The site on the CRISPR type III-B/RAMP module-associated protein Cmr5 poses a problem of mixed chemistry. Its helices and adjoining loops set aliphatic and aromatic side chains among acidic and basic ones, so a binder must cover nonpolar surface while accommodating charges of both signs. All structures here are modeled, and every binding effect is a prediction drawn from them, not a measurement.

The target sequence is: MEPYNLIKESIELYDRIYRSIISKLQDEKKVSNLESSLRARSREMPSLIQEIGLIGALSYCFSKGSEYEEIIKIIEGESNKDKIKEYAKKTDAGYSIYLYILLNAINHTKLLQVEINKPYEAIKQLSINLNKTRIIERMIFPYLLQIKRLCEASLRSGEEV

The starting design, a 75-residue minibinder, is: SIEEPLIFFVAKVIANVSKYWNVFRKKARKLIRTAVEYMEDPKNKKIEKELAKLAKKIYKEYLVERKKQKAKKKQ

This is the structural model for those sequences.
Amino acid sequence: MEPYNLIKESIELYDRIYRSIISKLQDEKKVSNLESSLRARSREMPSLIQEIGLIGALSYCFSKGSEYEEIIKIIEGESNKDKIKEYAKKTDAGYSIYLYILLNAINHTKLLQVEINKPYEAIKQLSINLNKTRIIERMIFPYLLQIKRLCEASLRSGEEV
Amino acid sequence: SIEEPLIFFVAKVIANVSKYWNVFRKKARKLIRTAVEYMEDPKNKKIEKELAKLAKKIYKEYLVERKKQKAKKKQ
Repeated sequence: MEPYNLIKESIELYDRIYRSIISKLQDEKKVSNLESSLRARSREMPSLIQEIGLIGALSYCFSKGSEYEEIIKIIEGESNKDKIKEYAKKTDAGYSIYLYILLNAINHTKLLQVEINKPYEAIKQLSINLNKTRIIERMIFPYLLQIKRLCEASLRSGEEV
Repeated sequence: SIEEPLIFFVAKVIANVSKYWNVFRKKARKLIRTAVEYMEDPKNKKIEKELAKLAKKIYKEYLVERKKQKAKKKQ
């Protein structure tokens, strides 16, 4: 993955997530659980991938984030303020958003094409292509670090206010 | 060309201001948004100039903040 494409695509993905969900929950005095959870996941997940591998990290996010299908509908264009408000109260929505980030990062490698709306199938594809999975894991790490920096710079932690 | 160096500089500024996120949060959000607008229309010289000016301004403010924080640690 070329450095320019890595930077461009990480900023574009982050902006899509921010504008579709996070910005709609902005309150000066109250940090949503969703905003703080996404920030926390962005900080912890690169290290987790190094510890338990990409498949392990995907499985973890998939198991923790039960609202994935609804989250991707919102991010990819189906505005639904009532559902966004519901998710603002749940910390597990950050895992679903991070799962979305991981699946997009995998596709940006061009080494494997997974369906964003089928995370179980993506995990299965990685499990039968272990050599590609190891290469993908290394290739996406700088992308995930860029996402971490974007989240750190622009999202609030649960400790604020 | 010019597009590539500018976006690399934007990424550098984001990485640096993330160290002082309490100070720069709103400015980082604006920089990210402006960068996306530029990347959607990279031949638009008005947006290119706006992005370059904003990134330079924020980077200068970061350098001031970094110096200020280093002085506080020595006290």

The binder meets the target through its first two helices. Each candidate carries one substitution and is compared with the parent sequence, meaning the best design up to that point.

The A15→L substitution is predicted to reduce affinity sharply. In the parent, A15 on helix 1 only grazes target R149, and with leucine the model cannot place the binder reliably. A light contact need not mean spare room, and the larger side chain may crowd the target.

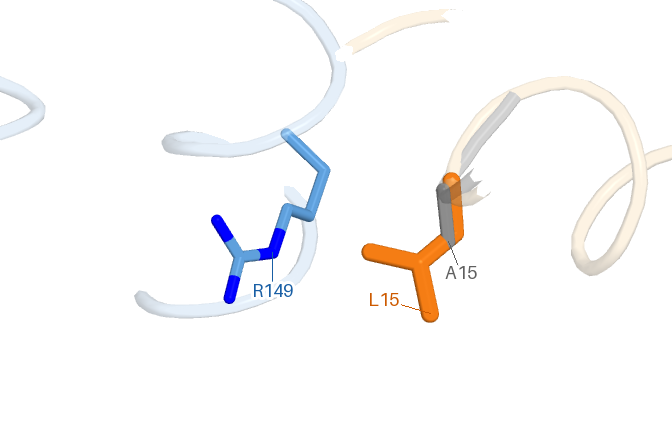
A15→L near target R149, overlaid on the parent pose, with the old side chain gray, the new one orange and target residues blue. In every panel, a dashed line is a polar contact in that particular model; a bond that most other predictions lack is treated as absent in the text.

The binder bearing R33→M is expected to engage the target far less tightly than the parent does. R33, on helix 2, forms a salt bridge with target D15 and lies against target R19 despite their like charges. Methionine removes that repulsion but also the salt bridge, and no dependable complex emerges, suggesting that the bridge matters more.

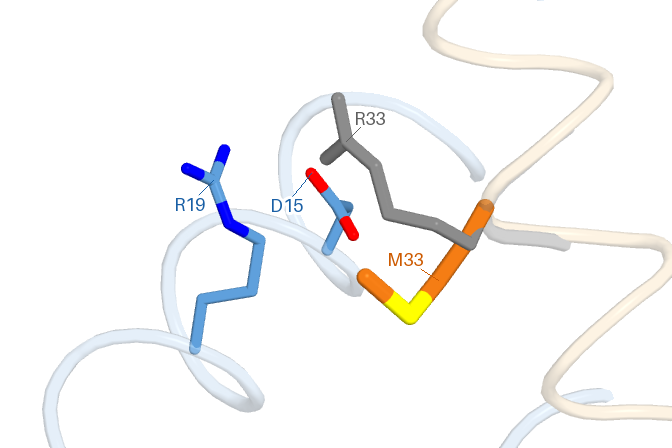
R33→M overlaid on the parent pose, with target D15 and R19.

With I14→R, the computed result is a severe impairment of binding. I14 on helix 1 rests against target L150, whereas the arginine variant has no well-defined placement. A long cation is probably ill suited to this nonpolar contact, especially with target R149 nearby.

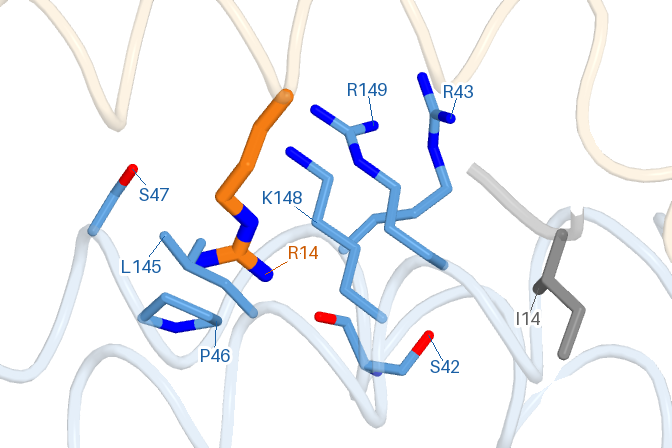
I14→R overlaid on the parent pose, with target residues including R43, L145, K148 and R149.

The R33→E substitution greatly lowers predicted affinity. Glutamate could in principle pair with target R19, but it also replaces the partner of target D15 with a like charge. The binding mode becomes uncertain, again consistent with dependence on the D15 salt bridge.

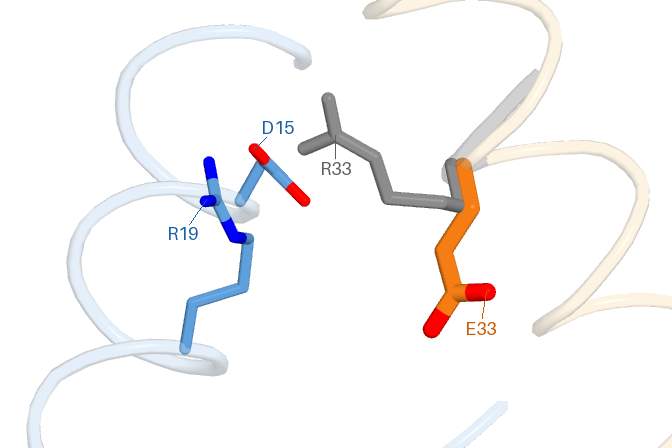
R33→E overlaid on the parent pose, beside target D15 and R19.

The candidate bearing I32→V is modeled as binding much more weakly than the parent. I32 on helix 2 sits against target Y14 and L150, and the valine variant yields no trustworthy arrangement. Valine keeps the β-branch but is one carbon shorter, so this hydrophobic patch appears to need precise filling.

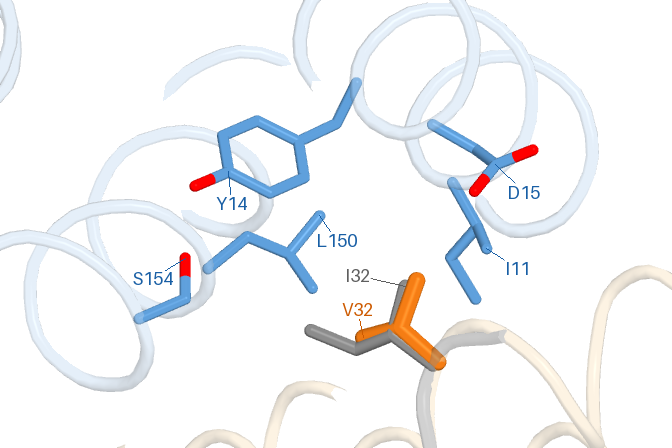
I32→V among target I11, Y14, D15, L150 and S154.

If I32→L is introduced, predicted binding deteriorates markedly. Leucine matches isoleucine in size and hydrophobicity, yet the model no longer settles on a complex. Together with the valine result, this suggests that target Y14 and L150 select for side-chain shape as well as volume.

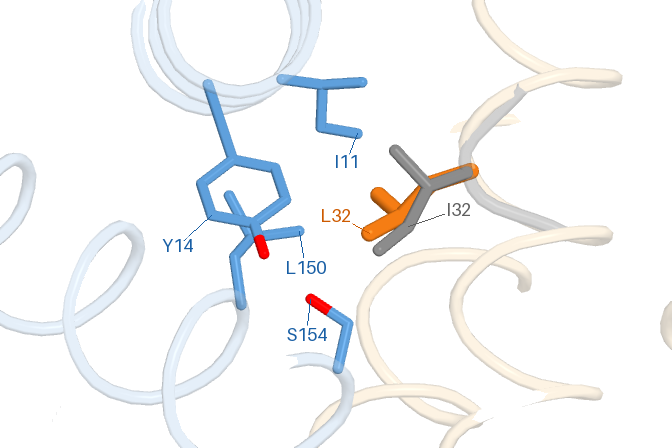
I32→L overlaid on the parent pose, with target I11, Y14, L150 and S154.

The R33→K substitution causes a large drop in expected affinity. The positive charge facing target D15 is retained, but the binder's placement is again unreliable. Charge alone therefore seems insufficient, and all the replacements lack arginine's reach and its planar guanidinium group, which pairs well with a carboxylate.

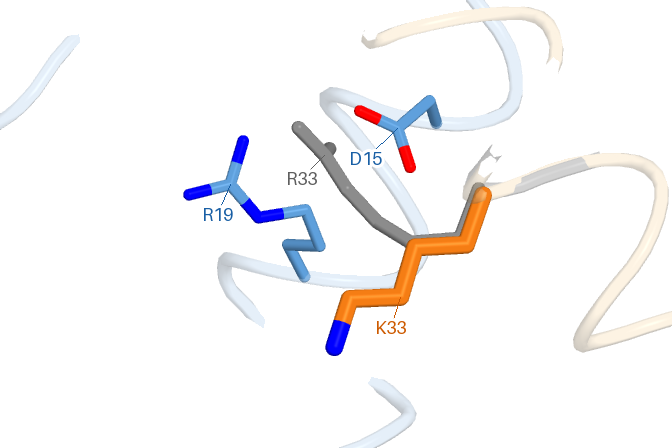
R33→K overlaid on the parent pose, near target D15 and R19.

The binder bearing R29→T is predicted to hold the target far less tightly than the parent does. R29, on helix 2, forms a salt bridge with target E35, hydrogen bonds to target Y18, Q26 and the S154 backbone, and leans on Y18 and S154. Threonine gives no credible complex and is presumably too short to span this network. Relieving the like-charge approach to target R156 does not appear to compensate.

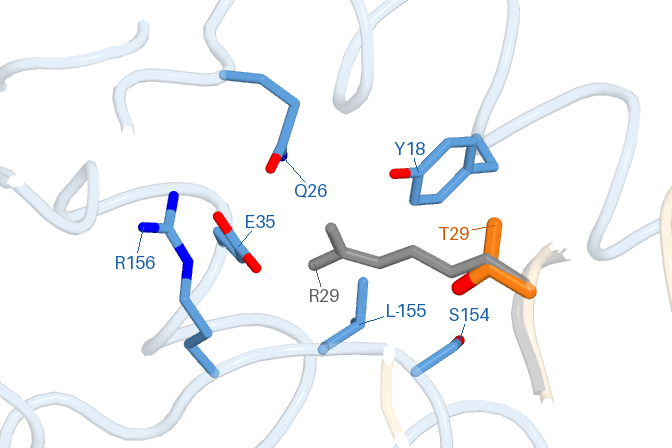
R29→T overlaid on the parent pose, with target Y18, Q26, E35, S154 and R156.

Introducing V36→Y strongly impairs modeled binding. V36 on helix 2 lies against target D15, the residue that binder R33 also engages. The tyrosine variant cannot be positioned with confidence, plausibly because its ring is too bulky for the gap between the helices.

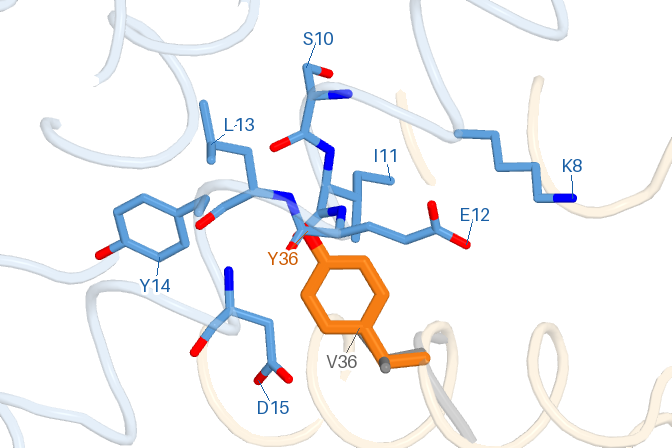
V36→Y overlaid on the parent pose, with target residues including I11, E12, Y14 and D15.

The N22→K substitution enhances predicted affinity. N22, on helix 2, only brushes target E160, and K22 makes no persistent contact with the target. Elsewhere, binder W21 comes to rest against target R39, while binder R29 loses its packing against target Y18. These contacts do not clearly explain the gain, although general attraction to E160 or lysine's higher helix propensity may contribute. This candidate becomes the parent sequence.

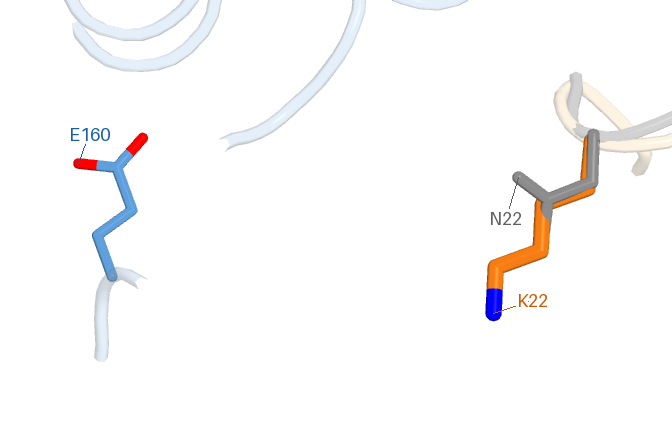
N22→K with target E160.

The binder bearing I32→L, now combined with K22, is expected to bind far less tightly than the new parent. Isoleucine still contacts target Y14 and L150 in that parent, and leucine again leaves the complex undetermined. The apparent shape requirement thus holds in both backgrounds.

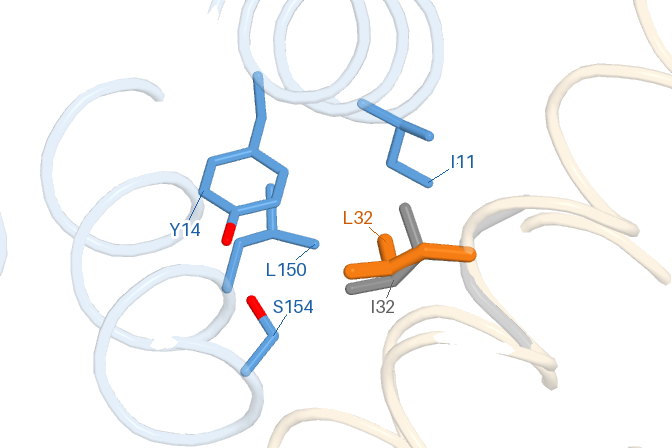
I32→L in the K22 background, overlaid on the parent pose, with target I11, Y14, L150 and S154.

With R29→K, the prediction is a major loss of binding. Lysine preserves the charge that could pair with target E35, but no reliable binding mode results. Like threonine, it lacks the broad array of hydrogen-bond donors that likely lets arginine also reach target Y18, Q26 and the S154 backbone.

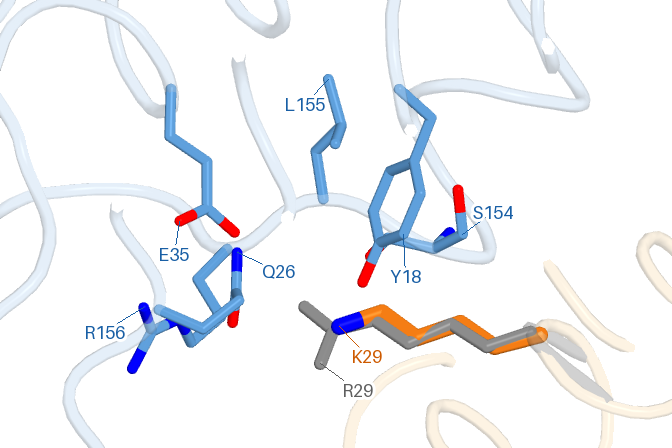
R29→K overlaid on the parent pose, among target Y18, Q26, E35 and S154.

The I32→D substitution steeply reduces computed affinity. It puts a short, charged side chain where isoleucine meets target Y14 and L150, and the model finds no convincing fit. The cost of burying a carboxylate probably adds to the loss of shape inferred for valine and leucine.

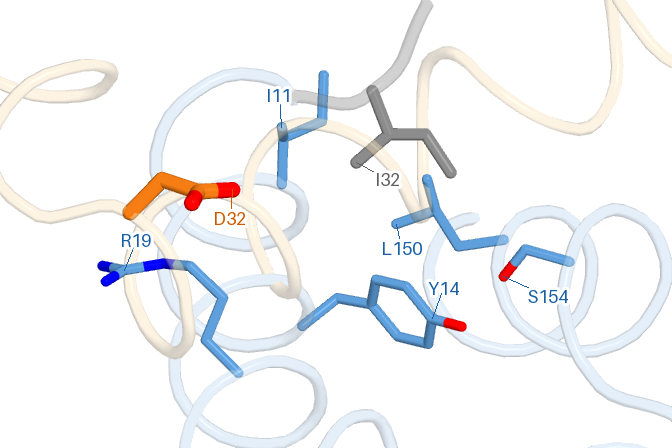
I32→D overlaid on the parent pose, with target I11, Y14, R19, L150 and S154.

The candidate bearing V36→L is predicted to engage the target much less tightly than the parent does. Leucine is only one carbon larger than the valine adjoining target D15, yet the binder's position becomes ambiguous. Both leucine and tyrosine add bulk and remove the β-branch, which points to a need for a compact residue.

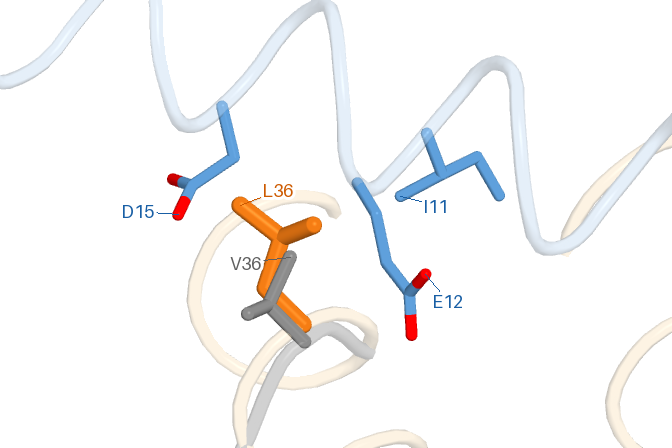
V36→L overlaid on the parent pose, with target I11, E12 and D15.

If W21→H is introduced, predicted binding improves. Tryptophan at this helix 2 position lies against target R39, whereas histidine hydrogen bonds to target R39 and E160 and contacts A153. Imidazole can both donate and accept hydrogen bonds, which plausibly suits these oppositely charged neighbors. Binder K22 now touches target E160, and binder E3 gains a hydrogen bond to target Y4 and a salt bridge with target K8, while binder I7 and A11 lose contact with target I7. The substitution joins N22→K in the parent sequence.

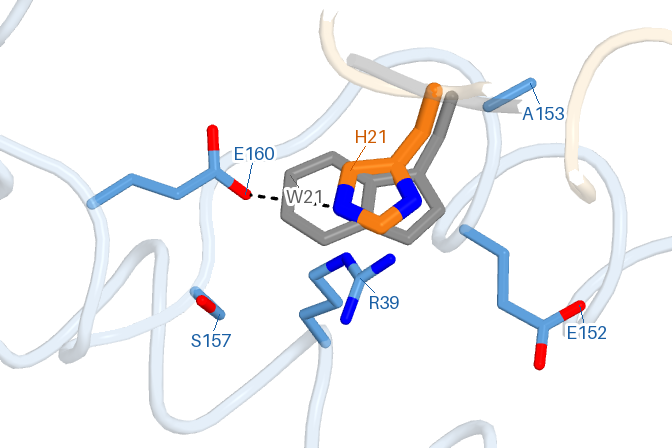
W21→H with target R39, E152, A153, S157 and E160.

The M39→L substitution is approximately neutral for predicted affinity. Leucine at this helix 2 position contacts target K8 and I11 as methionine does, so either nonpolar chain seems adequate. Binder F8 and A11 gain contacts with target P3 and I7, respectively, while binder E3 disengages from target Y4 and K8. The parent retains M39.

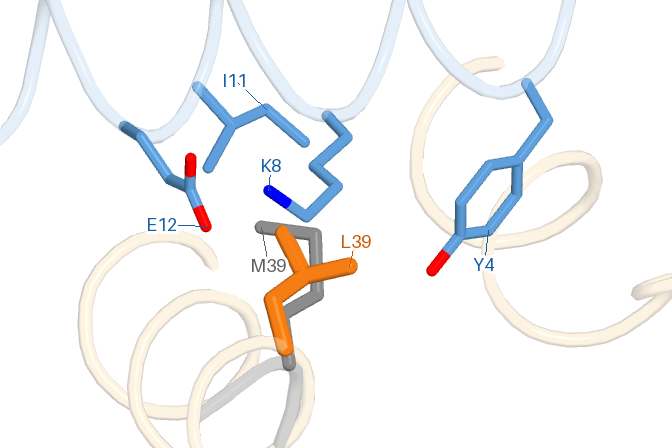
M39→L with target Y4, K8, I11 and E12.

The binder bearing M39→D is modeled as engaging the target far less tightly than the parent does. Aspartate keeps contact with target K8 and adds a salt bridge to it, but gives up target I11. Binder I7 and F8 gain nonpolar contacts, and binder E3 disengages. Because E3 also lets go in the neutral leucine variant, the likelier cause is the exchange of hydrophobic cover on I11 for a charge.

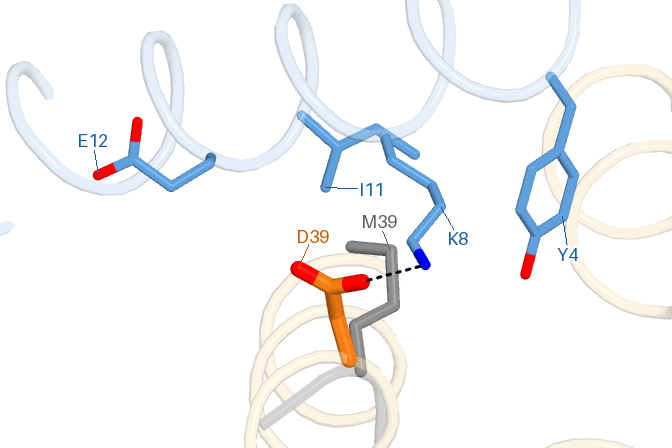
M39→D with target Y4, K8, I11 and E12.

With H21→V, the expected outcome is weaker binding. Valine contacts target E152 and A153 but cannot hydrogen bond to target R39 or E160. Binder K22 also loses E160, and new contacts from binder F8 and A11 to target P3 and I7 do not make up the difference. Histidine's advantage over both valine and tryptophan supports a role for its hydrogen bonds.

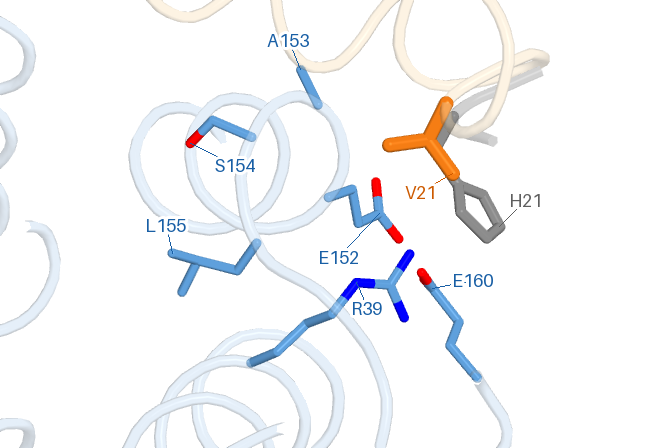
H21→V with target residues including R39, E152, A153 and E160.

The A11→N substitution leaves predicted affinity essentially unchanged. A11 on helix 1 barely reaches target I7 and Q146, while asparagine lies against I7 and hydrogen bonds to Q146. Binder F8 and H21 gain packing with target P3 and R39, but the salt bridge from binder E3 to target K8 and the contact of binder I14 with target R149 disappear. Gains and losses may cancel, and A11 is retained.

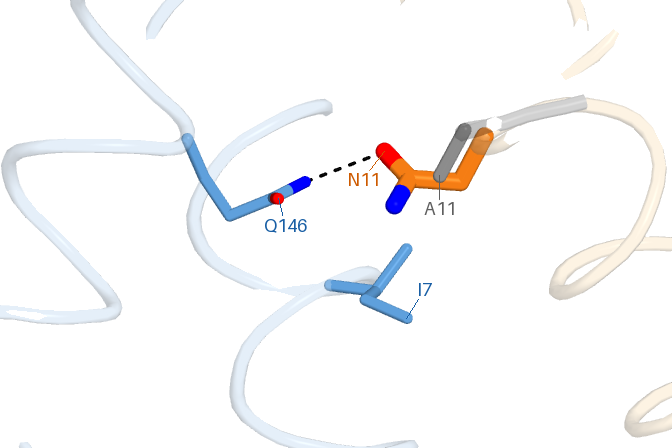
A11→N with target I7 and Q146.

The best design overall carries W21→H + N22→K and is predicted to bind far better than the starting design, with a confidently modeled interface.

Its sequence is: SIEEPLIFFVAKVIANVSKYHKVFRKKARKLIRTAVEYMEDPKNKKIEKELAKLAKKIYKEYLVERKKQKAKKKQ

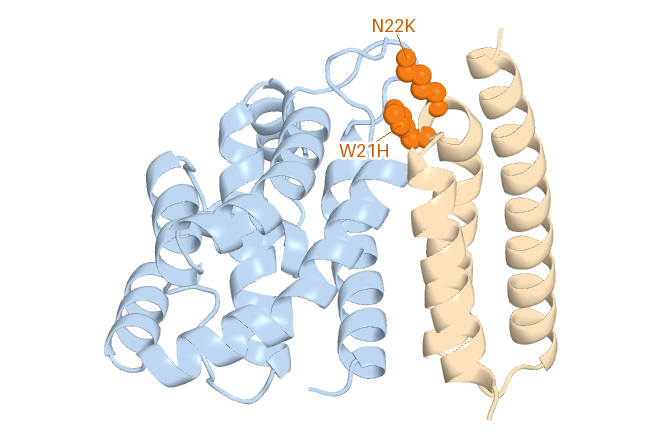
The final complex, with the target pale blue, the binder pale orange and the side chains that differ from the start as orange spheres.

For this target, the predictions favor a closely fitted nonpolar center flanked by specific polar groups. The binder's I32 against target Y14 and L150, I14 against L150, and compact A15 and V36 supply the fit, while methionine or leucine at position 39 covers target I11. Arginine is preferred at binder position 29, for the network around target E35, and at 33, for target D15. Histidine is favored at 21, linking target R39 and E160, and lysine at 22, for less certain reasons. Binder R25 and the aromatic F8 also make contacts but remain untested.

The predictions argue against added bulk at binder positions 15 and 36, arginine at 14, aspartate at 32 or 39, and even conservative replacements of R29, I32 or R33. A new hydrogen bond or salt bridge does not by itself raise predicted affinity, particularly when it comes at the expense of nonpolar contact.